# Antibody variants against a bacterial TUDOR domain protein

Target sequence: MTTPYETGTRVEWDWGRGTAQGFITETFTQPVARTLKGAHVKRNASDDNPAYLIRHDSGSDVLKSHSELREA

Starting antibody Fv: VH: QVQLVQSGAEVKKPGASVKVSCKASGYTFTYSYINWMRQAPGQGLEWMGWIFVKVAITKYADKFQGRVTFTLDTSISTAYMELSRLRSDDTAVYYCARNLVGGGGQFDYWGQGTLVTVSS VL: DVVMTQSPLSLPVTLGQPASISCRSSQSLVDEDGVNLLHWYLQKPGQSPQLLIYKVSDRFSGVPDRFSGSGSGTDFTLKISRVEAEDVGVYYCMQSVQLPYTFGQGTKLEIK

In silico complex, binder last:
């Protein structure tokens, strides 16, 4: 059983040759889709692999699965 | 109608603090960020930081870290910016602006601005 | 910090003529999703800034279609196809790709 990150948790993830960071703003345990910067983004969230809306330090928002993240 | 209404102009002496309010209406306050900017007379815009309303998480620009505090009173849909240990080069118009979740970081609605004058 | 450089800083324009404002960044404004996080604001005399264009080319609600934006990476342009009296003010570009968010110095547009 995966324990979801709490709202406000600082997390990081890999992209390109480096890492990105942000804060959890919302948690999902069922399939979720959002329009982010005009693109439709989906994650197949479940209790075993929740998904999160994250405020990226870049000022944009991203949607990531628990399996893509680590606590920063 | 989305609206951000700020508190009135203030005159302060060096060493004092100022607290500017920003009252939001016309949208769900908790699903947004409030950003603070300032503009010295005749100068450009400078970002001071943001607060995520839902959980009151703040990020301050390094230049203001240690002197600025953002707070909220969600019962009246109001954000506050407090700047301490004022000096004359803090004289500026201070703006709040809204930033929605899911956008690209743009500030779509701004308060009318609050002039803070610091003089001895 | 990402430095945003606008040109020109002063832009006198004849009413009804086109205008063009350049904004250059010291670093790429492309985020991890390939989106350029560059926005344009207009500050009319005595007013607070207002959003004109976000993500390079998307016009904000109520902004006339004579305003258009273009560019990518580090070079961006705001164009006004036919300047009207209500367009007078200072134009700012802003990046939101990394903290701290930074603005250009501003371009003052005035009718000559």
């Amino acid at each position: 059983m995966t324990t979801p990150y709490e709202t406000g948790t600082r997390v990081e993830w890999d992209w390109g040759r480096g890492t990105a960071q942000g804060f959890i703003t919302e948690t999902f345990t069922q399939p979720v889709a959002r329009t982010l910067k005009g693109a439709h983004v989906k994650r197949n969230a479940s209790d075993d692999n929740p998904a999160y809306l994250i405020r990226h330090d870049s000022g944009s928002d991203v949607l990531k699965s628990h399996s893509e993240l680590r606590e920063a | 109608q989305v609206q951000l209404v700020q508190s009135g102009a203030e005159v302060k002496k060096p060493g004092a603090s100022v607290k500017v309010s920003c009252k939001a209406s016309g949208y769900t306050f908790t699903y947004s960020y409030i950003n603070w900017m300032r503009q010295a007379p005749g100068q450009g815009l400078e970002w001071m930081g943001w607060i995520f309303v839902k959980v009151a998480i703040t990020k301050y620009a390094d230049k203001f870290q240690g002197r600025v505090t953002f707070t909220l009173d969600t019962s009246i849909s109001t954000a506050y910016m407090e700047l301490s240990r004022l000096r004359s080069d803090d004289t500026a118009v201070y703006y709040c602006a809204r930033n929605l979740v899911g956008g690209g970081g743009q500030f779509d609605y701004w308060g009318q601005g609050t002039l803070v004058t610091v003089s001895s | 910090d990402v430095v945003m450089t606008q040109s020109p800083l002063s832009l006198p324009v004849t009413l009804g003529q086109p205008a063009s404002i350049s904004c250059r960044s010291s670093q790429s404004l492309v985020d991890e999703d390939g989106v350029n996080l560059l926005h344009w604001y207009l500050q009319k005399p005595g007013q607070s800034p207002q959003l004109l264009i976000y993500k390079v080319s998307d016009r904000f609600s109520g902004v006339p279609d004579r305003f258009s934006g273009s560019g990518s990476g580090t070079d961006f342009t705001l164009k006004i196809s036919r300047v009207e009296a209500e367009d007078v003010g200072v134009y700012y570009c802003m990046q939101s790709v990394q903290l701290p968010y930074t603005f250009g110095q501003g371009t003052k547009l005035e009718i000559k």

The target is the hypervirulence associated protein TUDOR domain-containing protein from Alphaproteobacteria. The site lies mostly on its strands. F23, T25 and R55 face the antibody's heavy chain, while W13, W15, K64 and the loop residue K37 face the light chain. Both chains reach the stretch from D57 to D61.

Antibody residues carry the prefix H: for the heavy chain or L: for the light chain, and residues without a prefix belong to the target. Numbering is sequential along each chain. All structures and binding outcomes here come from computation, and none has been measured. Each candidate is made from, and compared with, the best design so far, called the template.

## L:K55W

Replacing L:K55 in CDR-L2 with tryptophan leaves predicted binding about the same. The lysine lies against K37 and donates a hydrogen bond to its backbone. Tryptophan gives up that bond but spreads its ring over K37 and G38, so broader contact may offset the polar loss. The starting design remains the template.

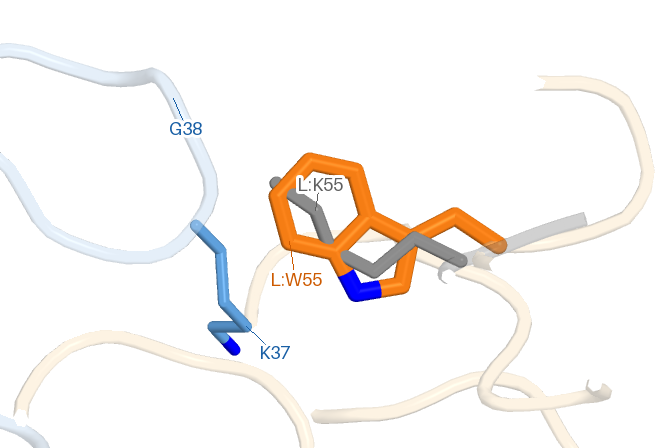
L:K55W beside K37 and G38, with the old side chain in gray, the new one in orange and target residues in blue. Only one of the repeated predictions is pictured each time, with dashes for its possible hydrogen bonds; the text counts only contacts that most of the models share.

## H:F52M and L:L99I

This candidate combines H:F52M in CDR-H2 with L:L99I in CDR-L3 and comes out level in the prediction. Methionine rests against T25 as phenylalanine does, while isoleucine keeps little of leucine's contact with D57. Elsewhere, H:Y33 gains a hydrogen bond to D61 and H:K54 a salt bridge with E26. Both changes preserve hydrophobic character, which may be why the pair is tolerated. Neither is kept.

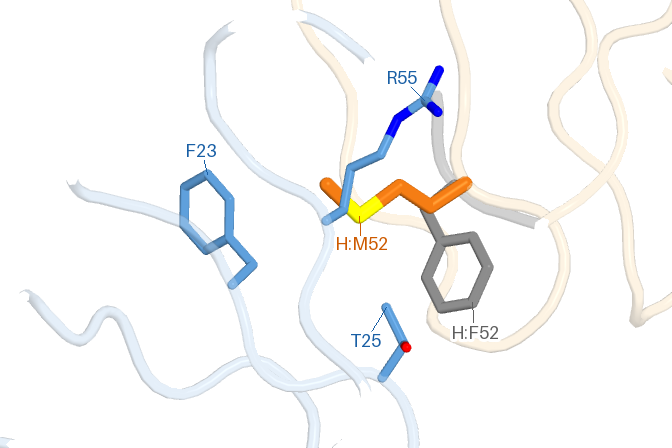
H:F52M with target residues F23, T25 and R55.

## L:E32P

The calculation is essentially indifferent to L:E32P in CDR-L1. The glutamate hydrogen bonds to W13 and H56, lies against W13 and W15, and forms a salt bridge with K64. Proline retains only the contact with W15. The contacts do not explain why so much can go at no apparent cost, a reminder that a well-connected residue need not be essential. The template keeps its glutamate.

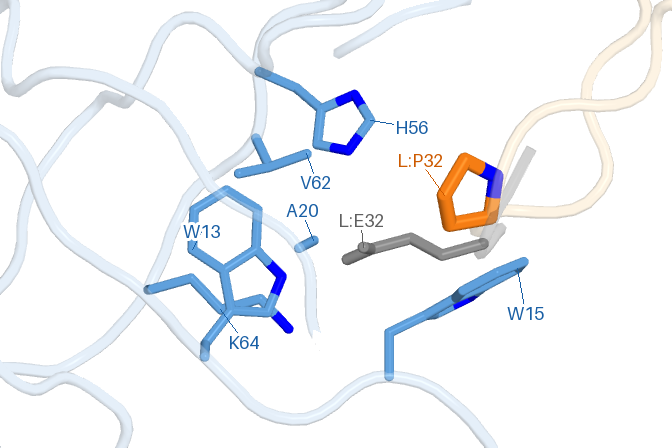
L:E32P among W13, W15, H56 and K64.

## H:N99E

With H:N99E in CDR-H3, the antibody is predicted to bind more tightly. The asparagine forms a hydrogen bond with R55, and glutamate turns this into a salt bridge. A longer, negatively charged side chain is a natural partner for arginine's guanidinium group, and this pairing probably accounts for the gain.

The surroundings adjust too. H:W50 now meets R55, H:F52 reaches T7, and L:L99 trades its contact with D57 for a backbone hydrogen bond with S58, while L:K55 loses its bond to the K37 backbone. This candidate becomes the template.

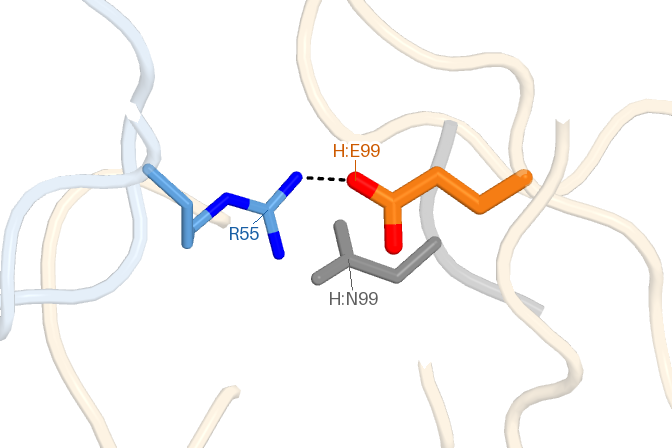
H:N99E next to target residue R55.

## L:S96R and L:Y101F

Making L:S96R and L:Y101F together in CDR-L3 has little effect on predicted binding. The serine only grazes G59 and S60, whereas arginine hydrogen bonds to the G59 backbone but brings a positive charge near R55. The tyrosine bonds to both R55 and the G59 backbone, and phenylalanine, lacking the hydroxyl, merely brushes S58 and G59.

L:D33 gains contact with K37, but L:E32 lets go of V62 and K64, and L:L99 loses its bond with S58. The arginine may partly replace the tyrosine's hold on G59, though the two effects cannot be separated. The template stands.

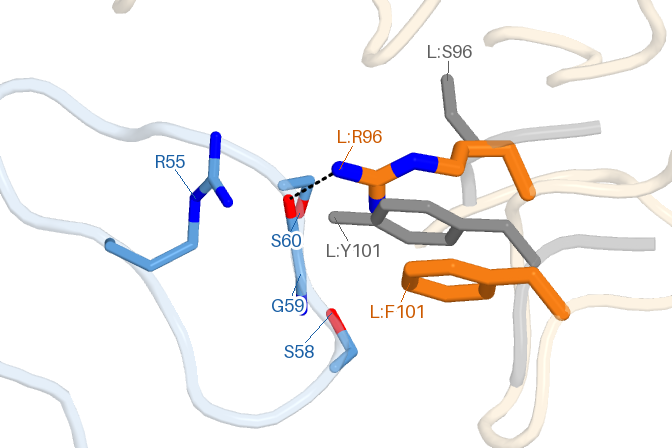
L:S96R and L:Y101F around R55, S58, G59 and S60.

## L:Y101N

The single change L:Y101N comes out behind in the prediction. Tyrosine sits against G59 and hydrogen bonds to its backbone and to R55, while asparagine makes no lasting contact with the target. H:K54 also loses touch with T7. Asparagine can form hydrogen bonds, but it is probably too short to reach these partners, and it has no ring to fill the space. The tyrosine stays.

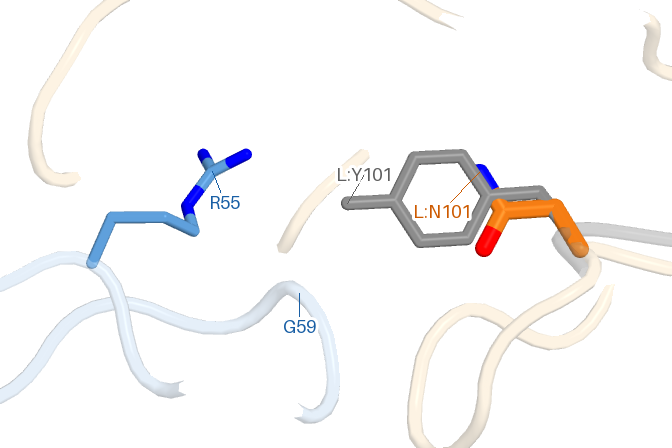
L:Y101N with R55 and G59.

## H:V101Y and L:D31P

The combination of H:V101Y in CDR-H3 and L:D31P in CDR-L1 is computed to be unfavorable. Tyrosine lies across T25, E26 and L53, a surface the valine hardly reaches. Proline, however, removes the aspartate's salt bridge with K37. L:V35 gains a backbone hydrogen bond with K37, but L:K55 leaves that residue and L:E32 loses V62 and K64.

The light chain losses may outweigh the added contact, or the bulky tyrosine may carry a cost of its own. Both changes are set aside.

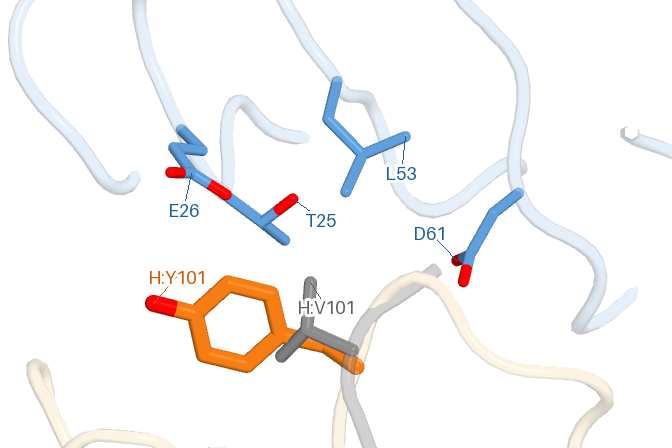
H:V101Y beside T25, E26 and L53.

## H:Y33E

The candidate carrying H:Y33E in CDR-H1 is predicted to bind far more weakly. Tyrosine both lies against R55 and hydrogen bonds to it. With glutamate, the complex cannot be modelled reliably, so there are no new contacts to interpret.

An acid near an arginine can look attractive, but R55 already pairs with H:E99, and the acidic D61 is nearby. Loss of the ring and crowding of negative charge are both plausible causes. The template is unchanged.

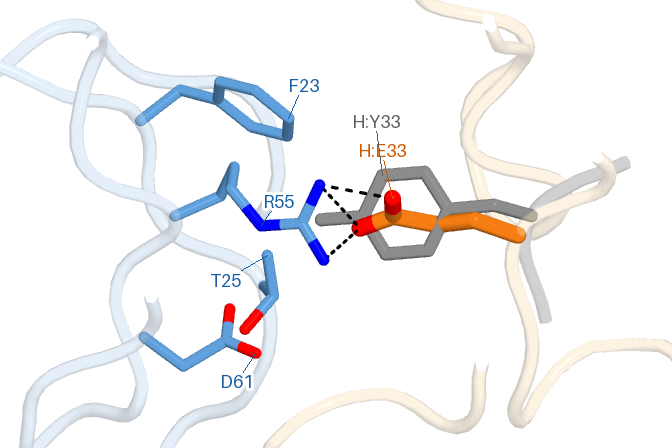
H:Y33E with F23, T25, R55 and D61.

## L:D31G and L:V35S

Together, the CDR-L1 changes L:D31G and L:V35S are neither favored nor disfavored by the calculation. Glycine gives up the salt bridge with K37. Where valine simply leans on K37, serine fits against K37 and G38 and hydrogen bonds to their backbone.

H:Y31 also engages E26 and L:D33 meets K37, while L:E32 loses V62 and K64 and L:K55 loses K37. This looks like an exchange of interactions of similar worth, and the pair is not carried forward.

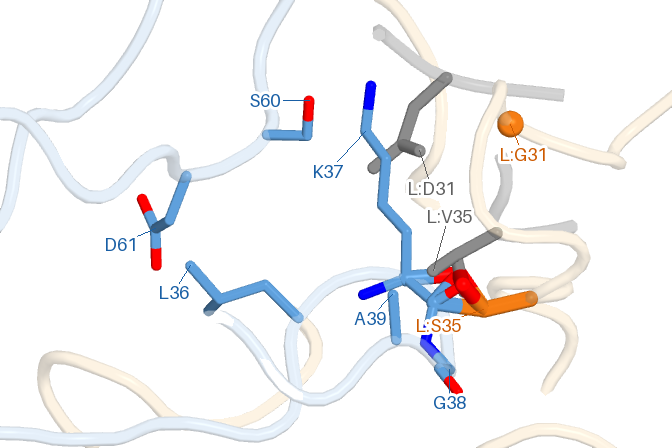
L:V35S and L:D31G near L36, K37, G38 and S60.

## H:Y33F and L:D33E

Pairing H:Y33F with the CDR-L1 change L:D33E puts the candidate ahead in the prediction. Phenylalanine loses the tyrosine's hydrogen bond to R55, but its ring now nestles against F23 and T25 as well as R55. At L:33, both the old and the new acid make only glancing contact. Elsewhere, H:V101 settles against T25, the H:G104 backbone bonds to D61, and L:Y101 loses its hydrogen bond to R55.

Read alongside H:Y33E, this suggests that the ring matters more than the hydroxyl at H:33. Neither change is tested alone, however, so the credit belongs to the pair. Both enter the template.

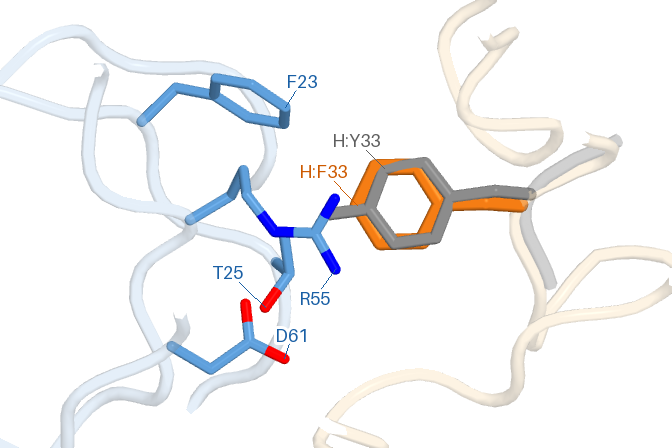
H:Y33F among F23, T25, R55 and D61.

## H:L100F and L:D31I

The calculation disfavors H:L100F in CDR-H3 combined with L:D31I. Neither leucine nor phenylalanine at H:100 holds a consistent contact with the target. In this template L:D31 only skims S60, and isoleucine adds contact with K37.

The losses are indirect, as H:F33 and H:V101 both come away from T25. That may be the cost, even though H:E99 also moves clear of the like-charged D61. A larger residue at H:100 could shift the loop, but the pair does not reveal which change is responsible. Neither is retained.

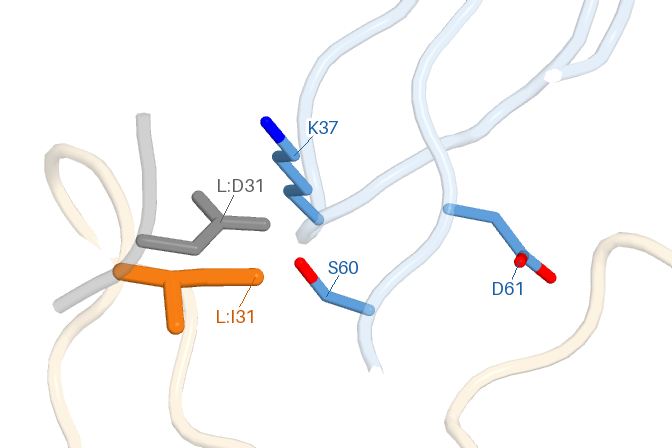
L:D31I with K37, S60 and D61.

## H:V101N

Predicted binding holds steady with H:V101N. Valine rests against T25, whereas asparagine hydrogen bonds to the T25 backbone, and the neighboring H:G102 loses its backbone bond to D61. The position seems to accept either a nonpolar or a polar contact from a modestly sized side chain. Valine remains in the template.

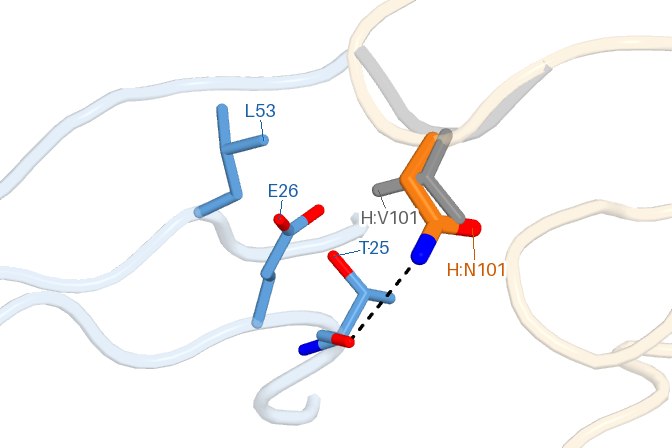
H:V101N beside T25, E26 and L53.

## H:G105N

H:G105N in CDR-H3 is computed to be favorable. Glycine has no side chain and makes only faint contact with R55. Asparagine hydrogen bonds to D61, taking over from the backbones of H:G102 and H:G104, and H:E99 no longer sits close to that target acid. In the light chain, L:E33 now fits against V41 and V62 and bonds to the L63 backbone.

A neutral amide can donate a hydrogen bond to a carboxylate without adding charge near R55. That bond, the eased repulsion and the closer light chain fit probably all contribute. This candidate becomes the template.

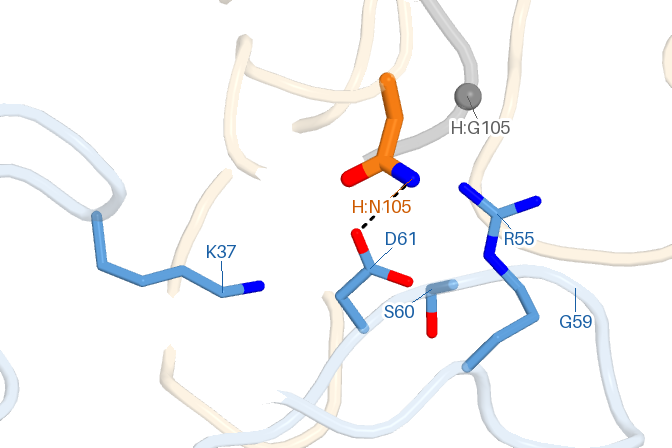
H:G105N with R55, G59, S60 and D61.

## L:L99F

L:L99F finishes about even with the template in the prediction. Leucine lies along S58 and G59 and shares a backbone hydrogen bond with S58. Phenylalanine preserves these contacts and extends to D57, while L:E33 loses its bond to L63. The backbone bond needs no particular side chain, and this polar stretch probably offers little reward for a larger hydrophobic group. Leucine is kept.

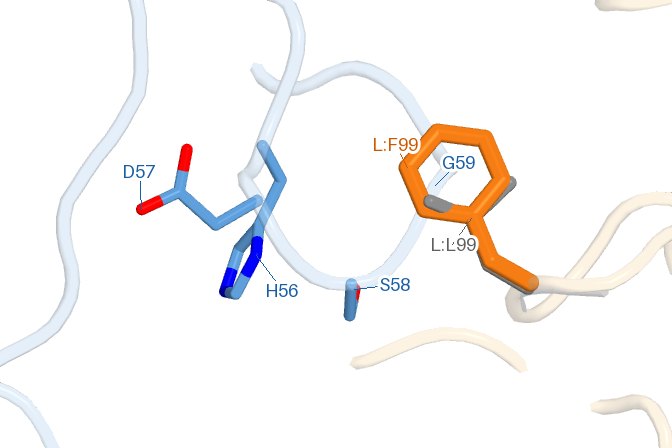
L:L99F alongside D57, S58 and G59.

## H:E99Y

Changing H:E99 to tyrosine gives a candidate predicted to bind more weakly. The salt bridge with R55 disappears, and the tyrosine instead lies against D61 and hydrogen bonds to it. H:N105 loses its own bond to D61, and L:E33 leaves V41. Tyrosine thus appears to abandon a charged partner and compete for one that is already served. The glutamate stays, having come out ahead of both neutral residues compared here.

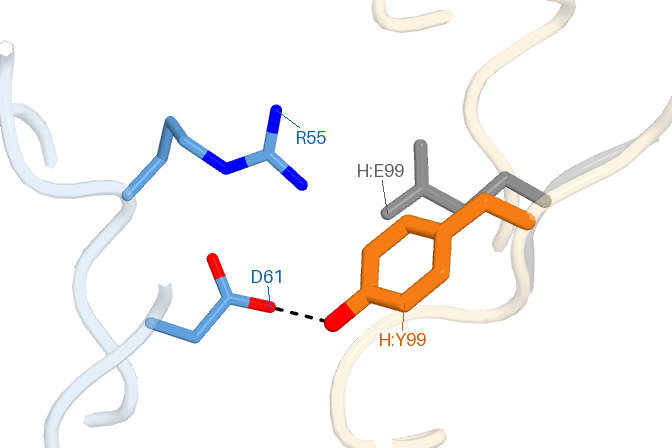
H:E99Y with R55 and D61.

## The design with H:Y33F, H:N99E, H:G105N and L:D33E

Best design of the series: VH: QVQLVQSGAEVKKPGASVKVSCKASGYTFTYSFINWMRQAPGQGLEWMGWIFVKVAITKYADKFQGRVTFTLDTSISTAYMELSRLRSDDTAVYYCARELVGGGNQFDYWGQGTLVTVSS VL: DVVMTQSPLSLPVTLGQPASISCRSSQSLVDEEGVNLLHWYLQKPGQSPQLLIYKVSDRFSGVPDRFSGSGSGTDFTLKISRVEAEDVGVYYCMQSVQLPYTFGQGTKLEIK

With these four changes, the antibody comes out far ahead of the starting design in the prediction. Confidence in its modelled interface is moderate, so individual contacts deserve some caution.

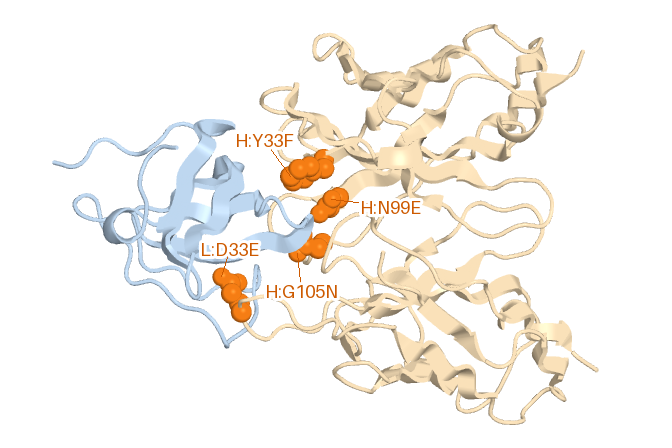
The whole final complex, with the target in pale blue, the antibody in pale orange and the side chains that differ from the start as orange spheres.

## What this target wants from a binder

The predictions favor an interface organized around R55 and D61. R55 is best served by glutamate at H:99, and D61 by a neutral hydrogen bond donor, asparagine, at H:105. An aromatic ring at H:33 covers F23, T25 and R55, with phenylalanine favored when it comes together with L:E33. H:W50, H:F52 and H:I57 add nonpolar contact around F23.

On the light chain, the predictions favor keeping a ring at L:101, where tyrosine bonds to the G59 backbone and, in the final model, to R55. The CDR-L1 acids L:D31 and L:E32 pair with K37 and K64 in that model, but each salt bridge can be lost without a clear predicted penalty. L:55 and L:99 tolerate the replacements tried, and H:101 accepts valine or asparagine.

The calculation argues against an acid at H:33, tyrosine in place of the acid at H:99, and a short amide at L:101. It also disfavors both pairs that combine an aromatic residue at H:100 or H:101 with a nonpolar one at L:31. Added contact alone is a poor guide here, and the predictions instead favor side chains that match the charge and shape of the surface around R55 and D61.